The binder covered a patch of a DUF6957 family protein from Moritella that combined a largely hydrophobic helical surface with a more polar strand and its neighbouring loops. It was a 118-residue nanobody, numbered here sequentially along the chain. All structures and binding outcomes below were computed, not measured.

Target: MITEIKDWYIVDVYKDKLFEERIGKVLWGIVIHDEQGRFKTGDYVCTSRLLKISPEKREAYTRTGSSYLLHGSGERVGIAHDDLAIISMGVSPSELDCIKNGFD

Starting binder: QVQLQESGGGLVQAGGSLRLSCAASGYTVSILIVGWYRQAPGKEREFVAAIKTDGARNYADSVKGRFTISRDNAKNTVYLQMNSLKPEDTAVYYCAALLLSRTINEYWGQGTQVTVSS

Predicted complex (target, then binder):
């Protein structure tokens, strides 16, 4: 089933704060349309672990079988595993970066 | 200073419904990101659902279409409506809140048991 998102991030999840070992990837983004109506427009998504992402085809697939279409531009960012819970709760990767680095 | 009190857990037959409540005190729920996690015996705690201050929501794949998170600002309470319950939903459910300022402050409730019998 397909969920269409915008303002998306490919989030590389690292084992720890040394950023030496990537342990997985997740997708974070804003829902514009969901085929099954389980999300409303404007909801966020923070996916389970990605199996496959193809930016040129604008597609991503999760280990649990969810499919995503990627609209517009996106970013690729890295986080430590300990921060995965924070973005799962809806703090965007850019918000997390701003708070952790203490910059405006 | 945020205190979270869960309620609404219990025993239910498979296919049934429960509504969990998370009543907040110390801060208005309208300025908190509030969500639910669950932990079954012998398993890691897992994300269930969350609702942001602007009303944006997310759900774990395992509960999409069955669970609905909502907020009632007048009652300072967040709800998790759980429909079509399965034995796999059996867990302790924890309410969690984030307060975003210059730091990220994280608050947790004590948990409420949900048991789904076959």
């Amino acid at each position: 089933m397909i969920t269409e998102i915008k303002d998306w991030y490919i989030v590389d999840v690292y084992k720890d704060k040394l950023f030496e070992e990537r342990i997985g990837k997740v997708l974070w983004g804003i829902v514009i349309h969901d085929e099954q109506g389980r999300f409303k427009t404007g909801d966020y998504v923070c996916t389970s672990r990605l199996l496959k992402i193809s930016p040129e085809k604008r597609e991503a697939y999760t280990r649990t079988g969810s499919s995503y279409l990627l609209h517009g531009s996106g970013e690729r960012v890295g986080i430590a595993h300990d921060d995965l819970a924070i973005i799962s709760m809806g703090v965007s990767p850019s918000e997390l970066d701003c708070i952790k680095n203490g910059f405006d | 200073q945020v205190q979270l009190q869960e309620s609404g857990g219990g025993l239910v037959q498979a296919g049934g419904s429960l509504r969990l409540s998370c009543a907040a005190s110390g801060y208005t729920v309208s300025i908190l990101i509030v969500g639910w996690y669950r932990q079954a015996p012998g398993k890691e705690r897992e994300f269930v659902a969350a609702i942001k201050t602007d009303g944006a929501r997310n759900y774990a794949d395992s509960v999409k279409g069955r669970f609905t998170i909502s907020r009632d600002n007048a009652k300072n309470t967040v709800y998790l409506q759980m429909n079509s319950l399965k034995p796999e939903d059996t867990a302790v459910y924890y309410c969690a809140a984030l307060l975003l300022s210059r730091t990220i402050n994280e608050y947790w409730g004590q948990g409420t048991q949900v048991t789904v019998s076959s």

At the start, the binder's I33, Y37, A50 and L98 surrounded the target's helical M89, while its CDR3 also reached I86, V91 and I99. Its CDR2 ran along the target strand carrying D43 and Y44, and its framework residues D61 and K64 met the target around T64 and R38, respectively.

## Round 1: R57Y

In the R57Y variant, the predicted interaction with the target was greatly weakened. The binder's R57, in CDR2, had made backbone hydrogen bonds with the target's D43 and Y44, although it sat near the like-charged K40. Tyrosine removed that charge pairing but only grazed the area, and the hydrogen bonds disappeared. A new contact between binder A96 and target M89 evidently did not compensate.

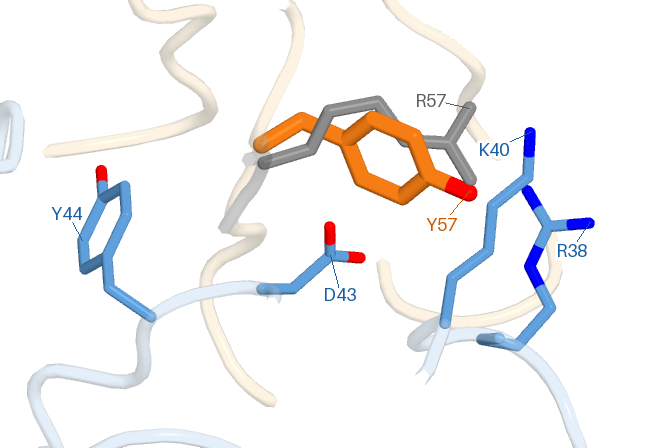
R57Y near the target's R38, K40, D43 and Y44, with the old side chain gray, the new one orange and target residues blue. Only one of the repeated predictions is pictured each time, with dashes for its possible hydrogen bonds; the discussion ignores those that don't recur across predictions.

## Round 2: N58G

Engineered into the starting design, N58G tightened predicted binding. The binder's N58, in CDR2, had rested against the target's Y44 and V45 and hydrogen-bonded to the backbone of C46, whereas glycine only brushed Y44. These losses do not explain the gain. Glycine may have let the backbone adopt a shape better suited to the target strand. The edit was carried forward.

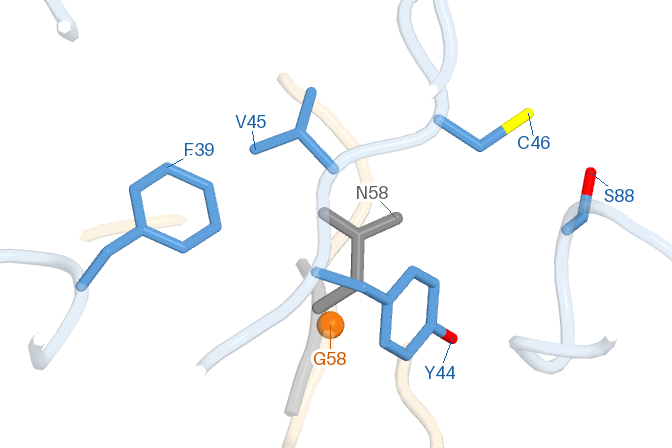
N58G beside the target's F39, Y44, V45, C46 and S88.

## Round 3: Y59I

The Y59I variant seemed, in the prediction, to bind far less strongly than the best design so far. The binder's Y59, in CDR2, had lightly touched the target's R38 and F39, and isoleucine packed against F39. A closer contact therefore came with a worse result, which the contacts leave unexplained. Perhaps a branched side chain fitted poorly where a flat ring had been.

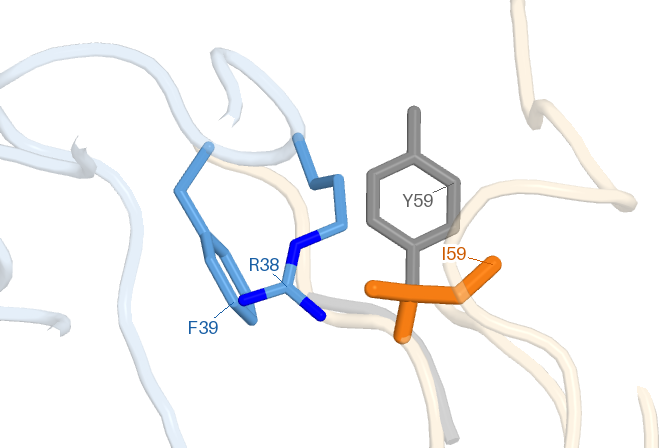
Y59I next to the target's R38 and F39.

## Round 4: Y59F

Introduced into this binder, Y59F was a predicted improvement. Phenylalanine turned the tyrosine's glancing contact into packing against the target's F39, and binder R57 gained packing against target D43. Since isoleucine had also reached F39, the position probably favored an aromatic ring, preferably without the hydroxyl. Y59F joined N58G in the best design so far.

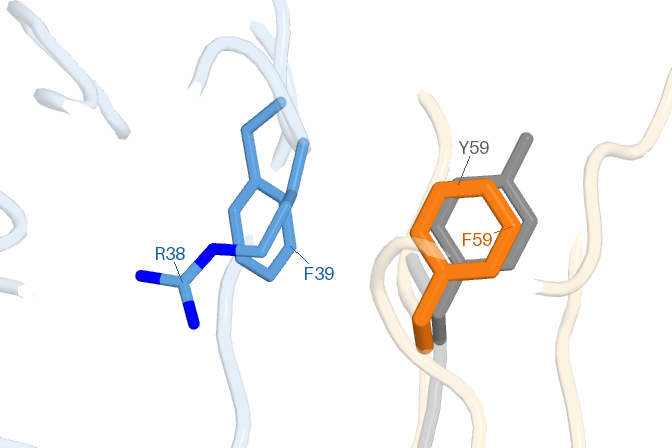
Y59F alongside the target's R38 and F39.

## Round 5: R57N

Next came R57N, which sharply diminished computed binding. By now the binder's R57 packed against the target's K40 and D43 and formed a salt bridge with D43, in addition to its backbone hydrogen bonds. Asparagine kept only the backbone bond to D43, and binder K64 lost a hydrogen bond to target S66. A short, neutral side chain apparently could not replace arginine's reach and charge.

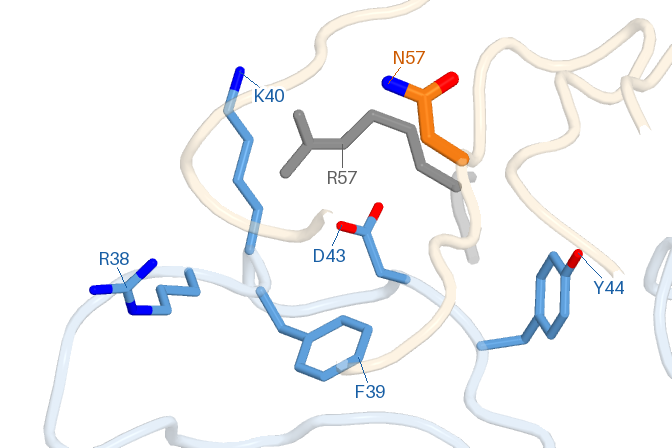
R57N among the target's R38, F39, K40, D43 and Y44.

## Round 6: R57F

I'd call R57F a heavy loser for predicted binding. The variant could not be placed reliably on the target, so its contacts were unknown. Phenylalanine offers bulk but no charge, and could not have preserved the binder's salt bridge to the target's D43.

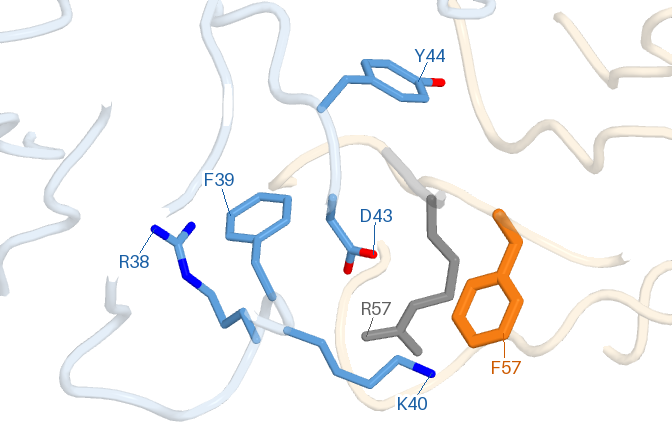
R57F with the target's R38, F39, K40, D43 and Y44.

## Round 7: L98G

With L98G, the modelled interaction was much weaker. The binder's L98, in CDR3, had nestled against the target's I86 and M89, and no trustworthy binding arrangement emerged without it. Removing the side chain presumably left a gap over this hydrophobic surface and may have made the loop more flexible.

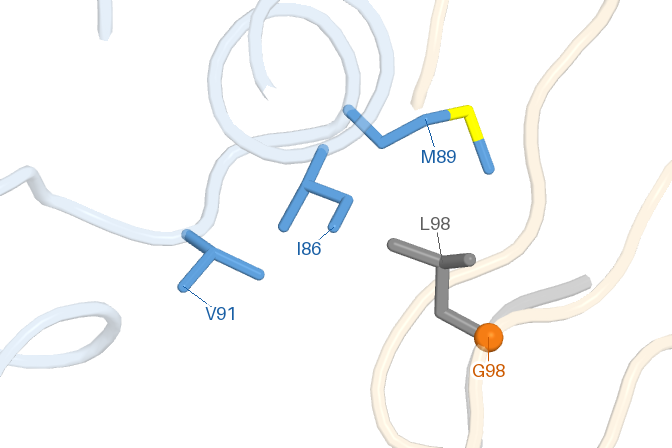
L98G, laid onto the earlier design's pose, near the target's I86, M89 and V91.

## Round 8: R57H

Placed in the best design so far, R57H greatly loosened predicted binding. Its position on the target was too uncertain to interpret. Histidine is shorter than arginine and mostly uncharged at neutral pH, so it was probably a poor partner for the target's D43.

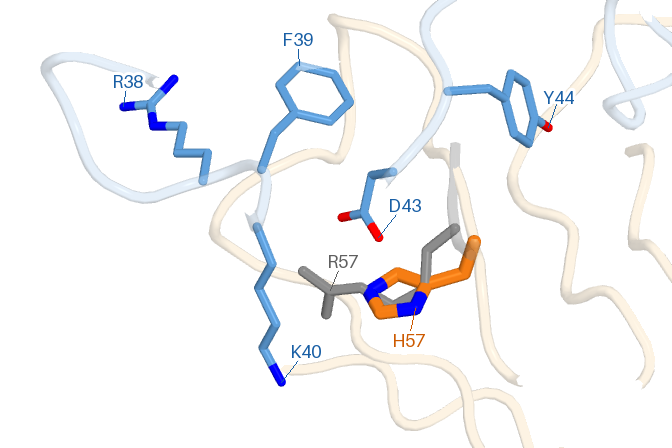
R57H beside the target's R38, F39, K40, D43 and Y44.

## Round 9: L98H

It seemed that the L98H variant would bind far less strongly than the best design so far, according to the computation. No dependable pose was found. Unlike glycine, histidine supplied bulk, but its polar ring was probably ill suited to the target's I86 and M89, where the binder's leucine had packed.

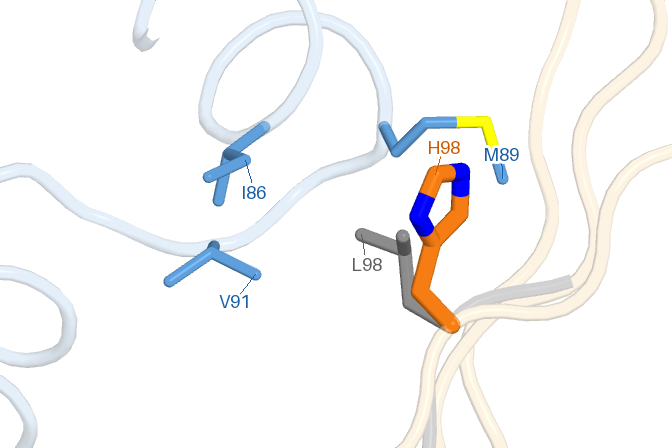
L98H, superimposed on the earlier design's pose, with the target's I86, M89 and V91.

## Round 10: E106F

In this binder, E106F was an improvement for predicted binding. The binder's E106, in CDR3, had scarcely reached the target's I86, whereas phenylalanine packed against both A85 and I86. Replacing a charge with a hydrophobic ring plausibly covered more of the nonpolar helix face. The gain came even though binder K52 lost a salt bridge to target E95. E106F was kept along with N58G and Y59F.

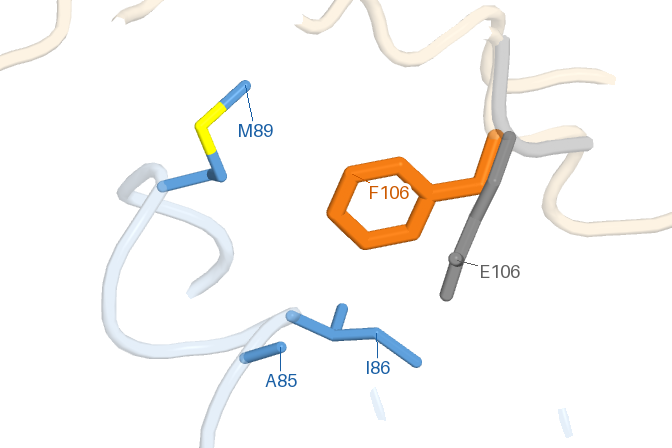
E106F by the target's A85, I86 and M89.

## Round 11: K52D

When K52D was examined, predicted binding was severely diminished. The binder's K52, in CDR2, had lain against the target's Y44 and G90 and hydrogen-bonded to the G90 backbone. The variant gave no reliable complex. Aspartate is too short to copy that packing, cannot donate the same hydrogen bond, and might have been repelled by the target's nearby E95.

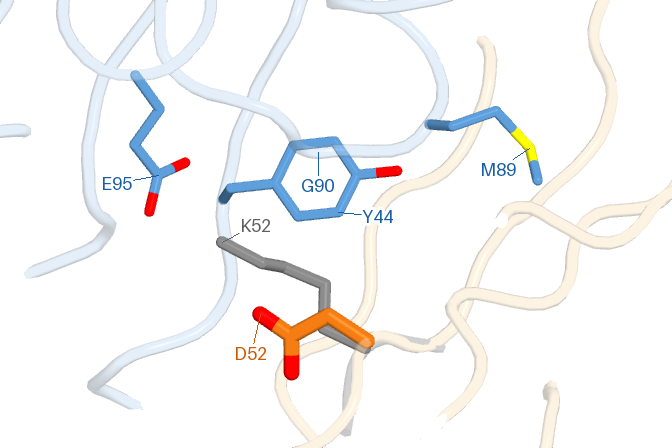
K52D, overlaid on the earlier design's pose, near the target's Y44, M89, G90 and E95.

## Round 12: R57Y

I'd call R57Y, now tried with N58G+Y59F+E106F in place, a loser for predicted binding by a wide margin. This time its placement on the target was uncertain. Like the other replacements for the binder's R57, tyrosine lacked a dependable positive charge to pair with the target's D43, which may explain their shared outcome.

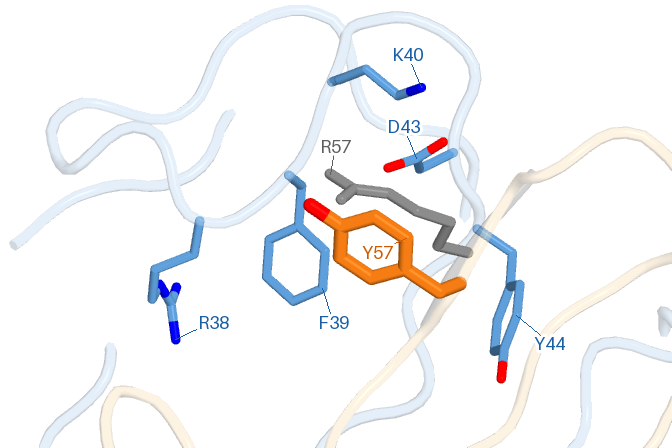
R57Y among the target's R38, F39, K40, D43 and Y44.

## Round 13: I33L

In the I33L variant, the computed interaction was roughly preserved. The binder's I33, in CDR1, had packed on the target's M89, while leucine only skimmed M89, G90 and V91. Binder D61 also lost its packing against target T64. The similar size and hydrophobicity of the two side chains probably made the swap tolerable, but with no clear gain, I33 stayed.

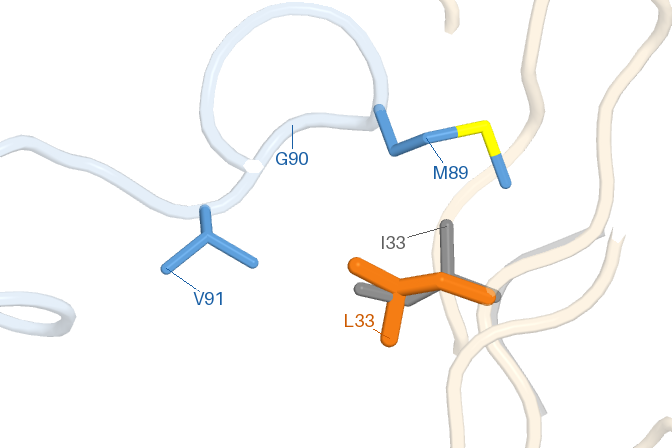
I33L next to the target's M89, G90 and V91.

## Round 14: A50R

Engineered into the best design so far, A50R loosened modelled binding drastically. The binder's small A50, in CDR2, had sat directly against the target's M89. The variant had no convincing pose, but a long, charged arginine would be expected to crowd this nonpolar contact.

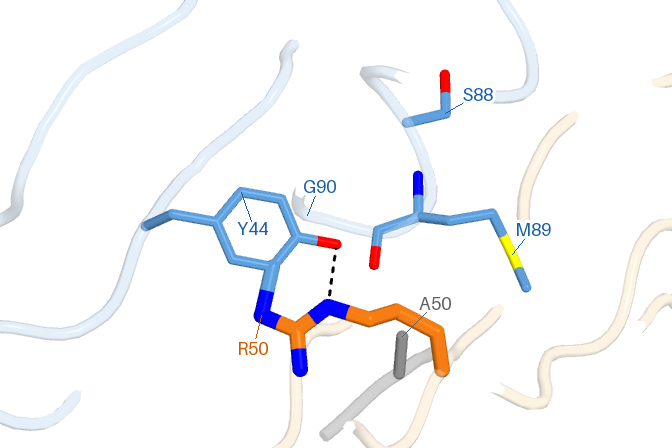
A50R with the target's Y44, S88, M89 and G90.

## Round 15: G58A

The G58A variant appeared to bind much less strongly in the prediction than the best design so far. The binder's G58 had made only faint contact with the target's Y44, and the alanine variant could not be positioned with confidence. Size alone was an unlikely cause, since the larger asparagine had been accommodated at the start. An unusual backbone conformation might explain all three, because glycine adopts such shapes most readily and asparagine does so more easily than alanine.

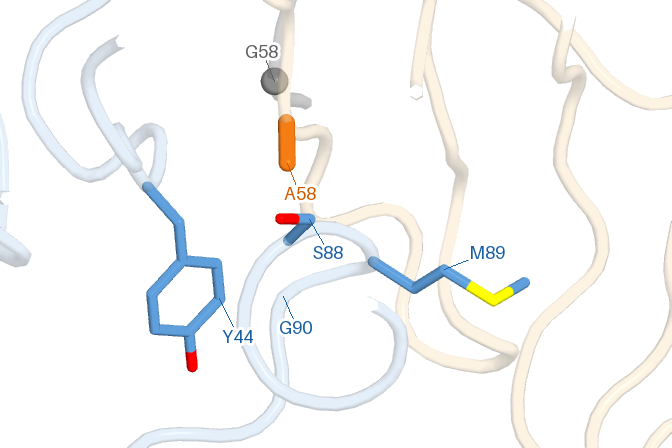
G58A near the target's Y44, S88, M89 and G90.

## Round 16: L98N

Introduced into this binder, L98N was a major setback for predicted binding. Where the binder's leucine had packed on the target's I86 and M89, asparagine merely grazed I86 and V91. Binder F106 gained contact with target M89, while binder D61 lost packing against target T64. Asparagine is close to leucine in size, which suggested that this site needed hydrophobicity as well as bulk.

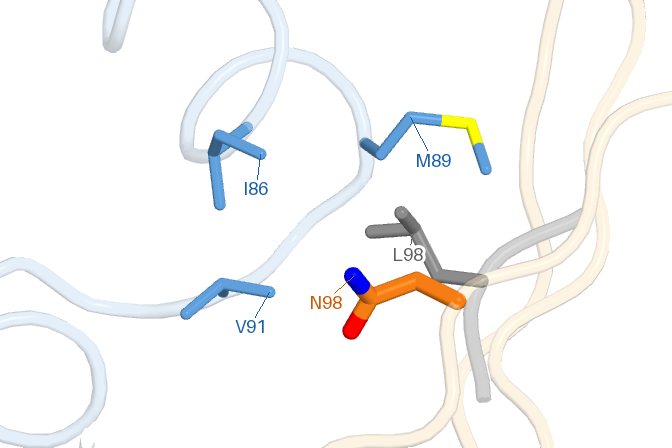
L98N beside the target's I86, M89 and V91.

## The final design

The best design overall carried N58G+Y59F+E106F. It was predicted to bind far better than the starting nanobody, with a confidently modelled interface.

Final binder: QVQLQESGGGLVQAGGSLRLSCAASGYTVSILIVGWYRQAPGKEREFVAAIKTDGARGFADSVKGRFTISRDNAKNTVYLQMNSLKPEDTAVYYCAALLLSRTINFYWGQGTQVTVSS

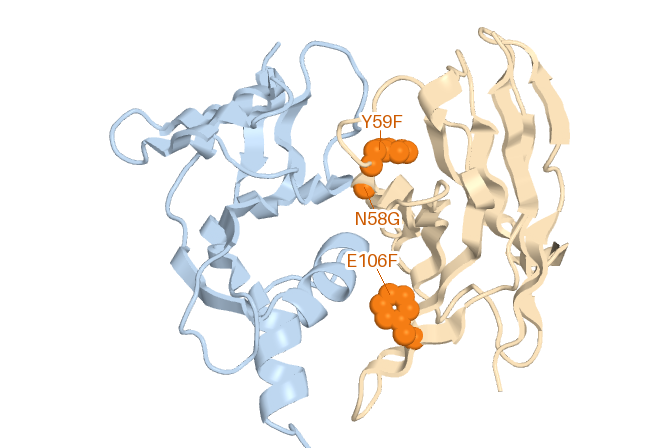
The whole final complex, with the target pale blue, the binder pale orange and side chains that differ from the start as orange spheres.

## What the target wants from a binder

The predictions favored hydrophobic coverage of the target's A85, I86 and M89. On the binder, that meant leucine at 98, phenylalanine at 106 and a small alanine at 50, while position 33 accepted isoleucine or leucine. The binder's Y37, F47, L100 and I104 extended this surface, and D61 and K64 added hydrogen bonds elsewhere, but none of these was tested by an edit.

Along CDR2, the predictions favored lysine at 52 to reach the target's G90 backbone, arginine at 57 to pair with the target's D43, glycine at 58, and phenylalanine at 59 against the target's F39.

They argued against glycine or polar side chains at binder position 98, a large charged residue at 50, an acidic one at 52, neutral replacements at 57, alanine at 58 and isoleucine at 59.